Minibinder designs against Pandoravirus dihydroneopterin aldolase

Target sequence: MTGQLTVGFQDLVVDCIIGINPSERTTPQPLLIDVRVTMRPAARRATPAPLSGASRHHGQQEEEKSIEKEDDTKSGIIANYSDLAACCRTLALDGQCGLLETLARRMGDKILGDYAPDAVTVYVRLRKPRALRDAVATVEYTATA

Starting binder: MKLSRSDRSIFMAIIDASRKLDRGEELSEADIRAIYAAHERARELLKENGTVTLPVPMEDDGRPVTMTRRFERLQ

Predicted starting complex, target first:
């Protein structure tokens, strides 16, 4: 799978309602979120180029390396990272889930849907570091589109 | 590494209670006692193992998915 792109983050902390114990229904606790999304290679995701590039073939060669039009900052890595983190934060805060599995699936499935058809797989790891006072509860969810 | 059949039954109480909450149902006193028993059992197992892995029922049909749940001791 040469050329696949993986984008994500680890150790995002959200203080949210998560868990089924009565105290957990009323007291936010830290939730650690790790996400990894594997995307199709960039060349296979590209839309057809506009015709304008073809009409100026010779004149562009000398400036292409300094002013790369392929910079594509609007779909760029930083925006995807921020959007992924914001999505997960919103789902965690709004969800008030009882089960980590429920939330992990919601996150993974939403991400696959939001980045379809380019997203191939998603990995979500959720950790409740205070689940049992002295133990961490961990859920890992992996899905393929 | 696998949980005994009785331990799996104890830990299913967490799953069952969460499903009730997802349906908008309230937890009974028996549900709450079973949850506390499950957490206490997890603490006992963690003293011996450091990590306890639970089976998670798969609910998705038609897509390849994997879900794993663990408890891991701090320190």
């Amino acid at each position: 799978m040469t050329g696949q792109l993986t984008v994500g983050f680890q150790d995002l902390v959200v203080d949210c309602i998560i868990g089924i114990n009565p105290s957990e229904r009323t007291t936010p606790q830290p939730l650690l979120i790790d996400v990894r999304v594997t995307m199709r290679p960039a060349a296979r995701r590209a839309t057809p180029a506009p015709l304008s590039g073809a009409s100026r073939h010779h004149g562009q060669q000398e400036e292409e390396k300094s002013i790369e039009k392929e910079d594509d900052t609007k779909s760029g890595i930083i925006a995807n990272y921020s959007d992924l983190a914001a999505c997960c934060r919103t789902l965690a805060l709004d969800g008030q889930c009882g089960l980590l599995e429920t939330l992990a699936r919601r996150m993974g499935d939403k991400i696959l849907g939001d980045y379809a058809p380019d997203a191939v797989t998603v990995y979500v790891r959720l950790r409740k570091p205070r689940a049992l006072r002295d133990a961490v509860a961990t859920v890992e969810y992996t899905a393929t589109a | 590494m696998k949980l005994s059949r009785s331990d799996r039954s104890i830990f299913m109480a967490i799953i069952d209670a969460s499903r009730k909450l997802d349906r908008g149902e309230e937890l009974s006193e028996a549900d709450i006692r079973a949850i506390y028993a499950a957490h206490e059992r997890a603490r006992e197992l963690l003293k011996e193992n450091g990590t306890v892995t639970l089976p998670v029922p798969m609910e998705d049909d038609g897509r390849p998915v994997t879900m794993t749940r663990r408890f891991e001791r701090l320190q």

All structures and binding outcomes here are model predictions; none is an experimental measurement.

1. L74Q changes a binder loop residue that lies against target Asp134, Ala135 and Val136 and makes a backbone hydrogen bond with Asp134. The design ranks level with the starting binder, which remains the incumbent. Gln74 keeps only the Val136 contact, suggesting that the others contribute little here.

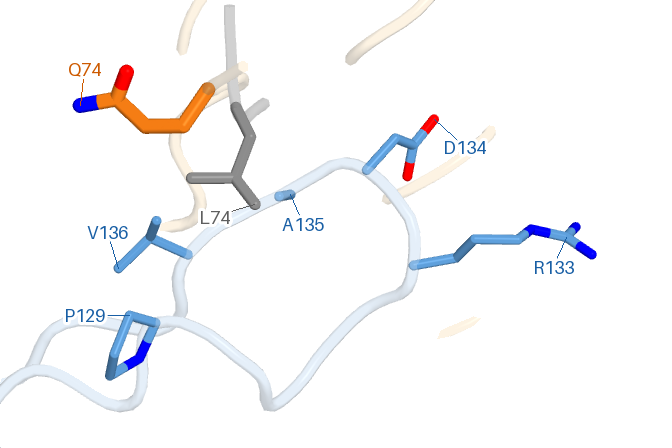
L74Q near target Asp134, Ala135 and Val136, with the old side chain gray, the new one orange and target residues blue. The close-ups each come from a single predicted structure, whose polar contacts are dashed; the discussion ignores those that don't recur across predictions.

2. In S18A/E48D/G50P/F71Y, first-helix Ser18 touches target Leu99, second-strand Phe71 rests on target Leu132 and Ala137, and Glu48 and Gly50 have no lasting contact. This design ranks higher and becomes the incumbent. Ala18 reaches target Gly98 as well as Leu99, and Tyr71 keeps both partners. Binder Glu72 gains a hydrogen bond to target Thr138, while binder Met67 leaves target Val139. Alanine may stabilize the helix, but no single mutation can be credited.

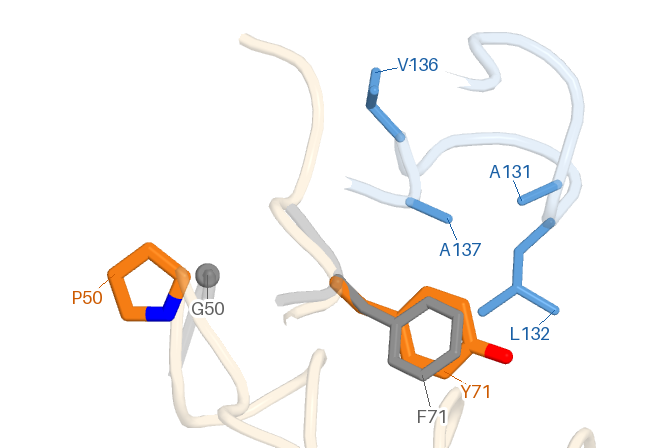
F71Y and G50P, with target Ala131, Leu132, Val136 and Ala137.

3. E72G removes the side chain of a second-strand residue that pairs backbones with target Val136 and hydrogen-bonds to target Thr138. The design scores far below the incumbent, with no reliable placement on the target. Glycine can still make backbone bonds, but its flexibility probably destabilizes the paired strand.

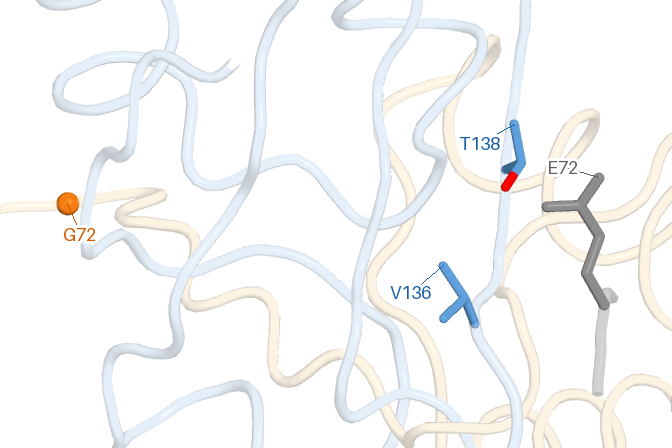
E72G overlaid on the earlier pose, with target Val136 and Thr138.

4. D22E/D60E/P64I/R70E alters Asp22, hydrogen-bonded to target Gly98 and Thr102, and Arg70, which pairs with target Thr138 and forms a salt bridge with Glu140. Asp60 grazes target Arg105, and Pro64 target residues 142 to 144. The design ranks much lower, and its binding mode is uncertain. Repulsion between binder Glu70 and target Glu140 is plausible, though the mutations are not separated.

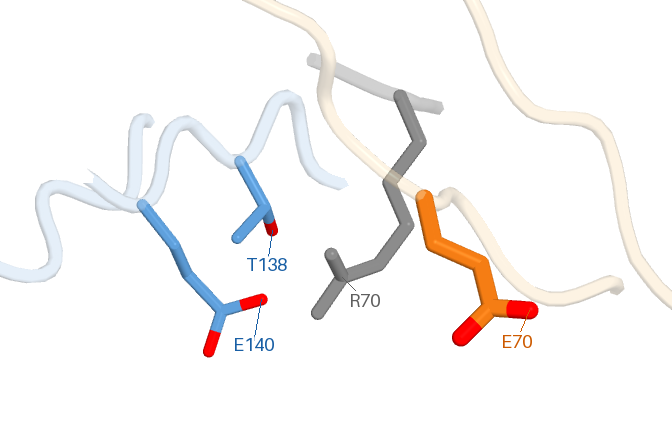
R70E overlaid on the earlier pose, with target Thr138 and Glu140.

5. M67L replaces a second-strand methionine lying against target Glu101 and Tyr141. The ranking hardly moves, and Met67 stays. Leucine touches the same pair, so either hydrophobic side chain appears to fill this space.

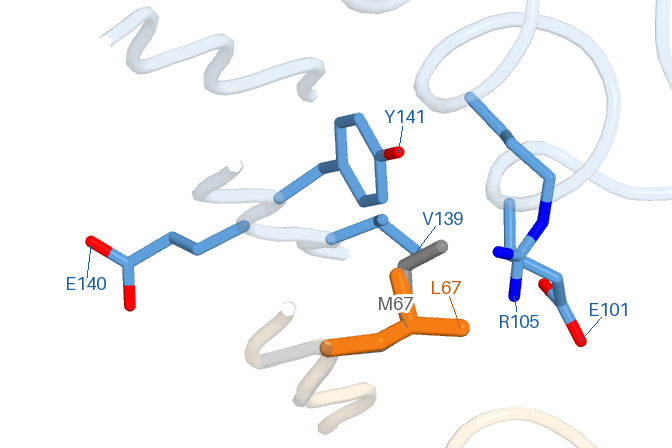
M67L with target Glu101, Val139 and Tyr141.

6. L27R/Y36W/P57F/E72M changes the strand residue Glu72 along with Leu27, Tyr36 and Pro57, which brush target Ile20, Pro22 and Glu101 respectively. The design ties with the incumbent and is not kept. Arg27 hydrogen-bonds to the backbone of target Ile20, while Trp36 and Phe57 make no persistent contact. Met72 retains the pairing with target Val136 without the Thr138 bond, which therefore looks dispensable.

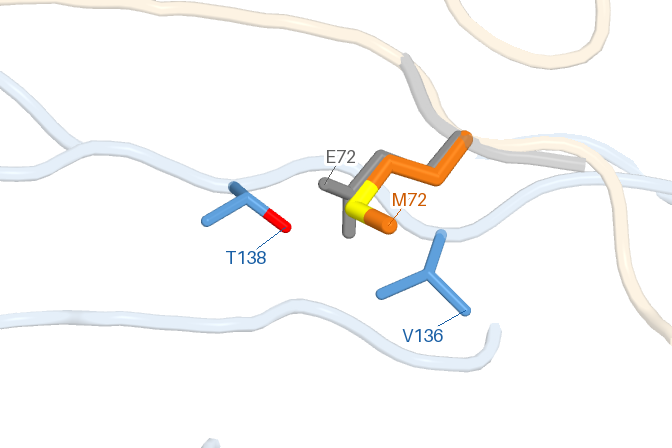
E72M with target Val136 and Thr138.

7. T68S removes a methyl group from a second-strand residue whose backbone pairs with target Glu140. The design is predicted to bind far more weakly, and the model cannot place it with confidence. The contacts do not explain this, but branched threonine favors strands more than serine does and may hold this segment in shape.

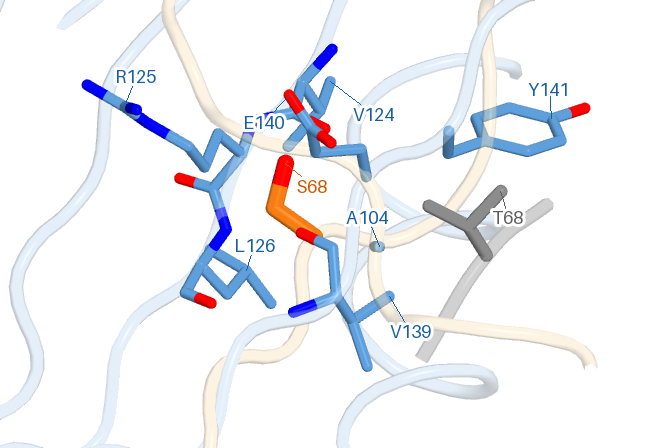
T68S overlaid on the earlier pose, with target Val139, Glu140 and Tyr141.

8. A18V/L46E/E59L/Y71M replaces Ala18, against target Gly98 and Leu99, and Tyr71, against target Leu132 and Ala137. Leu46 skims target Leu132 and Ala135, and Glu59 target Arg105. The design falls far below the incumbent and has no dependable pose. Crowding at 18, charge beside a hydrophobic patch at 46 or loss of the ring at 71 could each contribute.

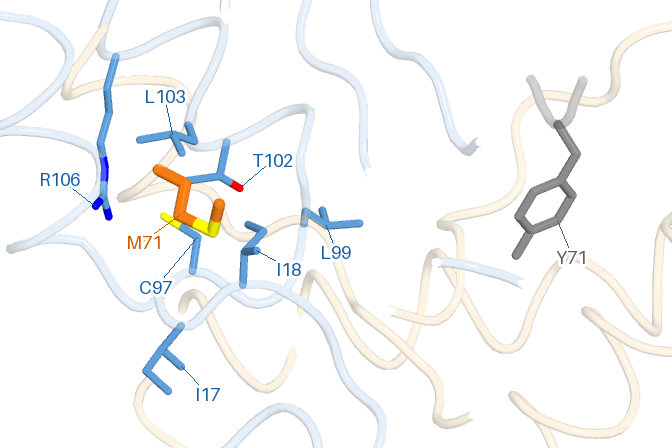
Y71M overlaid on the earlier pose, with target Ile17, Ile18, Leu99 and Leu103.

9. R69K exchanges a second-strand arginine that touches target Val139 and Glu101 and forms a salt bridge with the latter. The design scores above the incumbent and replaces it. Lys69 preserves the charge and all these interactions, so the contacts leave the gain unexplained.

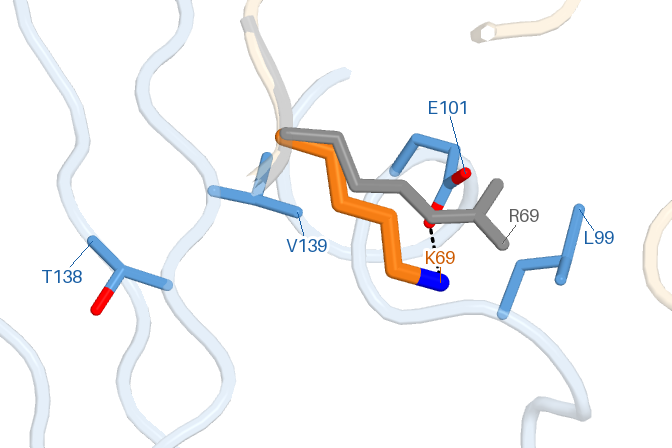
R69K with target Glu101 and Val139.

10. P55E/K69R restores arginine at the salt bridge with target Glu101 and replaces first-strand Pro55, which only grazes that residue. The design ranks higher and becomes the incumbent. Arg69 bridges to target Glu101, and Glu55 has no stable contact. In the first helix, Ile15 now meets target Glu101, Asp22 meets target Arg105, and Leu21 moves from target Ile20 to Leu99; Ala18 leaves target Leu99, and second-helix Ile32 leaves target Pro22. Only P55E separates this binder from design 2, which it surpasses, perhaps because removing proline regularizes the strand.

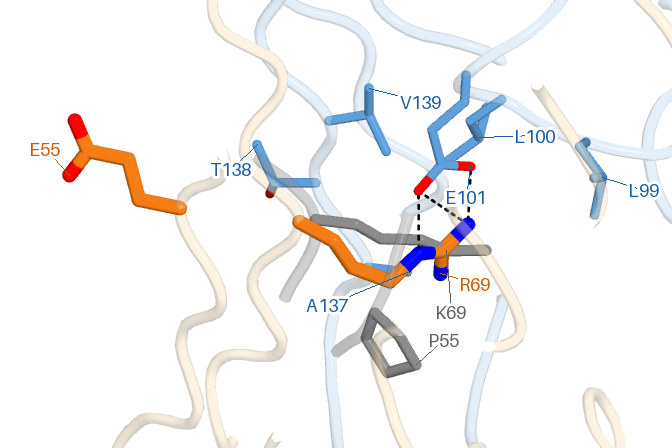
K69R and P55E, with target Leu100, Glu101 and Val139.

11. I14L/D60Y changes Ile14, in slight contact with target Leu99 and Glu101, and Asp60, which forms a salt bridge with target Arg105 but lies near the like-charged Asp109. The ranking is about the same, and neither mutation is kept. Leu14 remains peripheral, while Tyr60 lies against target Arg105 and Tyr141. Aromatic packing and relief of repulsion may offset the lost bridge.

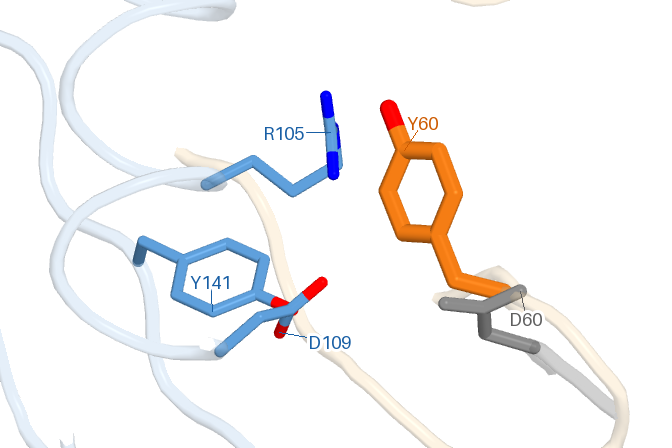
D60Y with target Arg105, Asp109 and Tyr141.

12. R70L replaces the arginine that pairs backbones with target Thr138 and forms a salt bridge with Glu140. Predicted binding is much weaker. Leu70 keeps the backbone bond and rests against target Thr138, but cannot complement Glu140. This single mutation points to the positive charge as important, consistent with design 4.

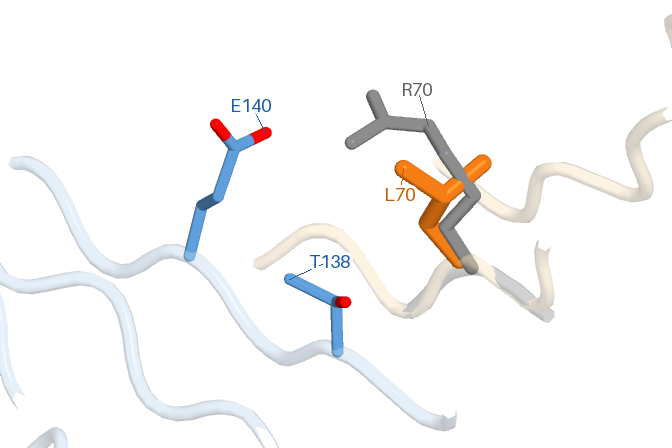
R70L with target Thr138 and Glu140.

13. L46Q/D60E/R69A/R73K alters Asp60 and Arg69, the salt-bridge partners of target Arg105 and Glu101. Leu46 lightly touches target Leu132 and Ala135, and Arg73 target Asp134 and Ala135. The design ranks far lower, without a trustworthy pose. Ala69 is a likely contributor, lacking both charge for target Glu101 and reach toward Val139, but it is not tested alone.

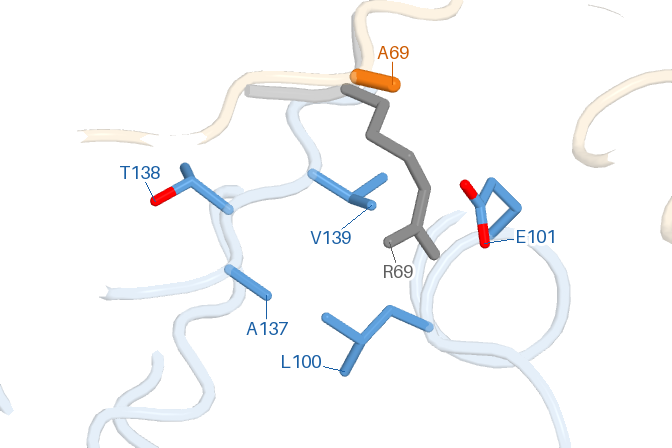
R69A with target Glu101 and Val139.

14. In A17G/L46Y/R63L/V65Q, Ala17 grazes target Leu99, and Leu46 target Leu132 and Ala135. On the second strand, Arg63 forms a salt bridge with target Asp109 and touches Thr144, while Val65 covers target Tyr141 and Ala143. The design scores far below the incumbent. Tyr46 adds packing and a hydrogen bond to target Asp134, but Leu63 disengages, Gln65 loses target Tyr141, and binder Asp22 loses its bridge to target Arg105. These losses, possibly with a helix loosened by Gly17, seem to outweigh the additions.

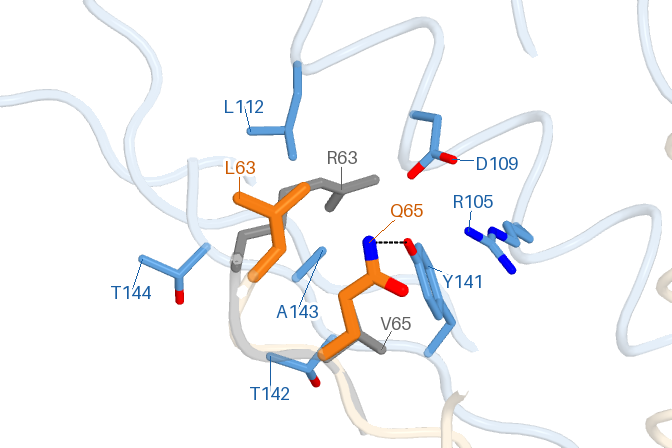
R63L and V65Q, with target Asp109, Tyr141, Ala143 and Thr144.

15. R63T changes only the arginine that meets target Asp109 and Thr144 and sits near the like-charged Arg105. The design ranks lower. Thr63 holds no target contact, and binder Asp22 no longer rests on target Arg105. As with Leu63, a shorter neutral side chain apparently cannot replace the salt bridge.

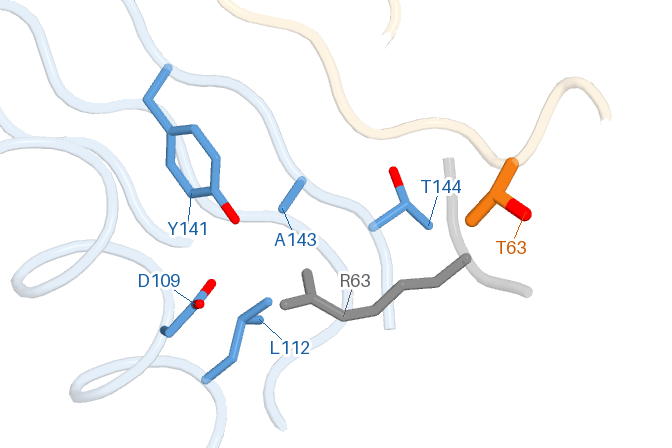
R63T with target Asp109 and Thr144.

16. A17F/M67N/R69V/E72W replaces Ala17, just touching target Leu99, and three strand residues: Met67 against target Glu101 and Tyr141, Arg69 bridging to target Glu101, and Glu72 paired with target Val136. The design ranks far lower, and no clear pose emerges. Losing hydrophobic bulk at 67 and charge at 69 could explain this, though the new aromatic rings may also interfere.

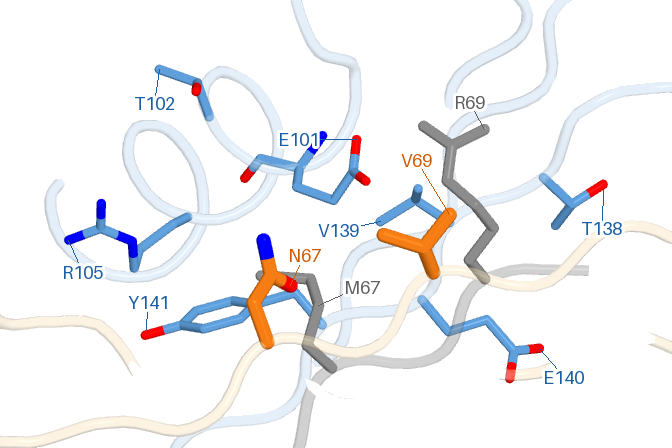
M67N and R69V, with target Glu101, Val139 and Tyr141.

17. E72D/L74K changes Glu72, paired with target Val136, and Leu74, which pairs with target Asp134 and touches Ala135. The design is predicted to bind more weakly. Both backbone pairings survive, and Lys74 adds contact with target Val136 and a hydrogen bond to the backbone of Pro129. However, binder Arg70 now lies near target Arg125, a like charge. Aspartate's poor strand preference may also matter, but the cause is unresolved.

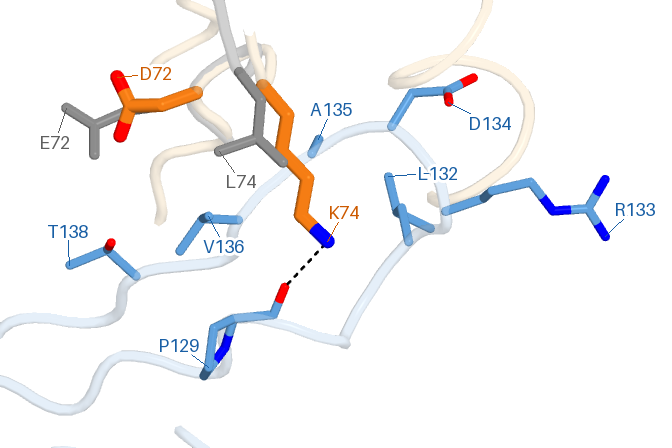
L74K and E72D, with target Pro129, Asp134 and Val136.

18. Y36M/R43V/P64T/Y71K replaces Tyr36, which touches target Ile20 and hydrogen-bonds to Asn21, and Arg43 and Tyr71, which both rest on target Leu132. Pro64 skims target residues 142 to 144. The design scores far below the incumbent, with an uncertain placement. Reduced cover for the hydrophobic Ile20 and Leu132 is a reasonable explanation, without singling out any mutation.

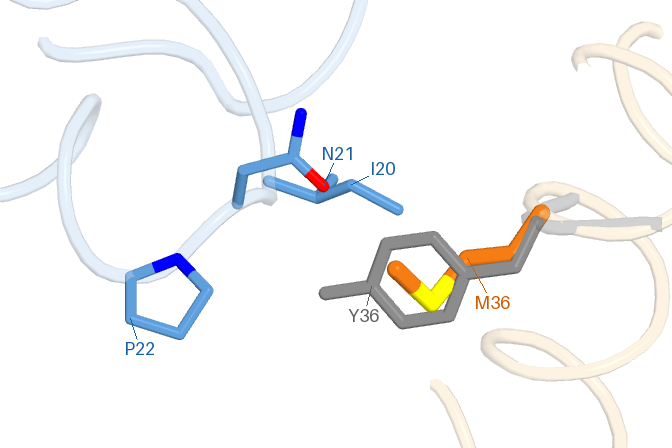
Y36M with target Ile20, Asn21 and Pro22.

19. P50G restores the original glycine in a binder loop with no sustained target contact. The ranking is essentially unchanged, and Pro50 stays. Gly50 also makes no contact, suggesting that proline contributed little to design 2.

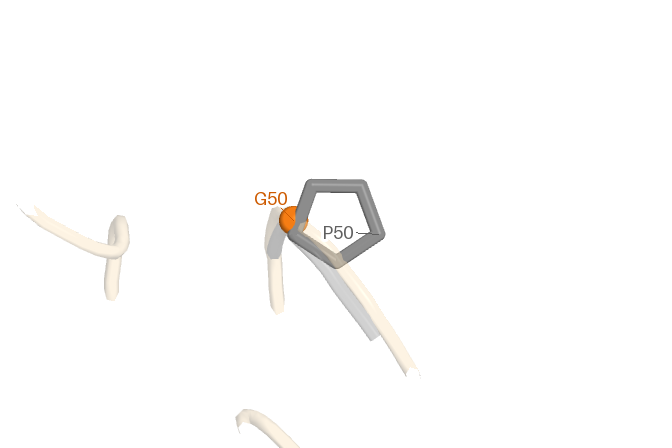
P50G, with no target residue close enough to be drawn.

Design 10 is the best overall. It carries S18A/E48D/G50P/P55E/F71Y, ranks far above the starting binder and has a confidently predicted interface.

Final binder: MKLSRSDRSIFMAIIDAARKLDRGEELSEADIRAIYAAHERARELLKDNPTVTLEVPMEDDGRPVTMTRRYERLQ

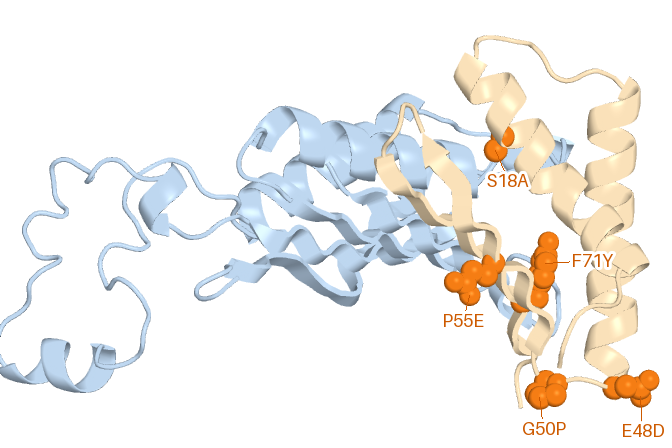
The final complex, with the target pale blue, the binder pale orange and side chains that differ from the start as orange spheres.

The predictions favor a binder that extends the target's sheet, with binder residues 66, 68, 70 and 72 pairing with target Thr142, Glu140, Thr138 and Val136. Strand-friendly side chains seem important here: keep Thr68 rather than serine, and avoid glycine, and possibly aspartate, at 72.

The target's acidic residues favor positive partners: binder Arg70 for Glu140, Arg63 for Asp109, and arginine or lysine at 69 for Glu101. Single mutations support the first two; neutral replacements at 69 appear only in combinations, both of which rank far lower.

Hydrophobic cover completes the modelled interface. Binder Val65 and methionine or leucine at 67 lie on target Tyr141, and an aromatic ring at 71 covers target Leu132 and Ala137. From the helices, Ile35 and Tyr36 meet target Ile20, Leu21 meets target Leu99, and Asp22 complements target Arg105, though none is tested alone. Glutamate is favored over proline at binder position 55, while 50 and 74 tolerate some change. Avoid giving up the strand's shape or its salt bridges in exchange for extra peripheral contacts.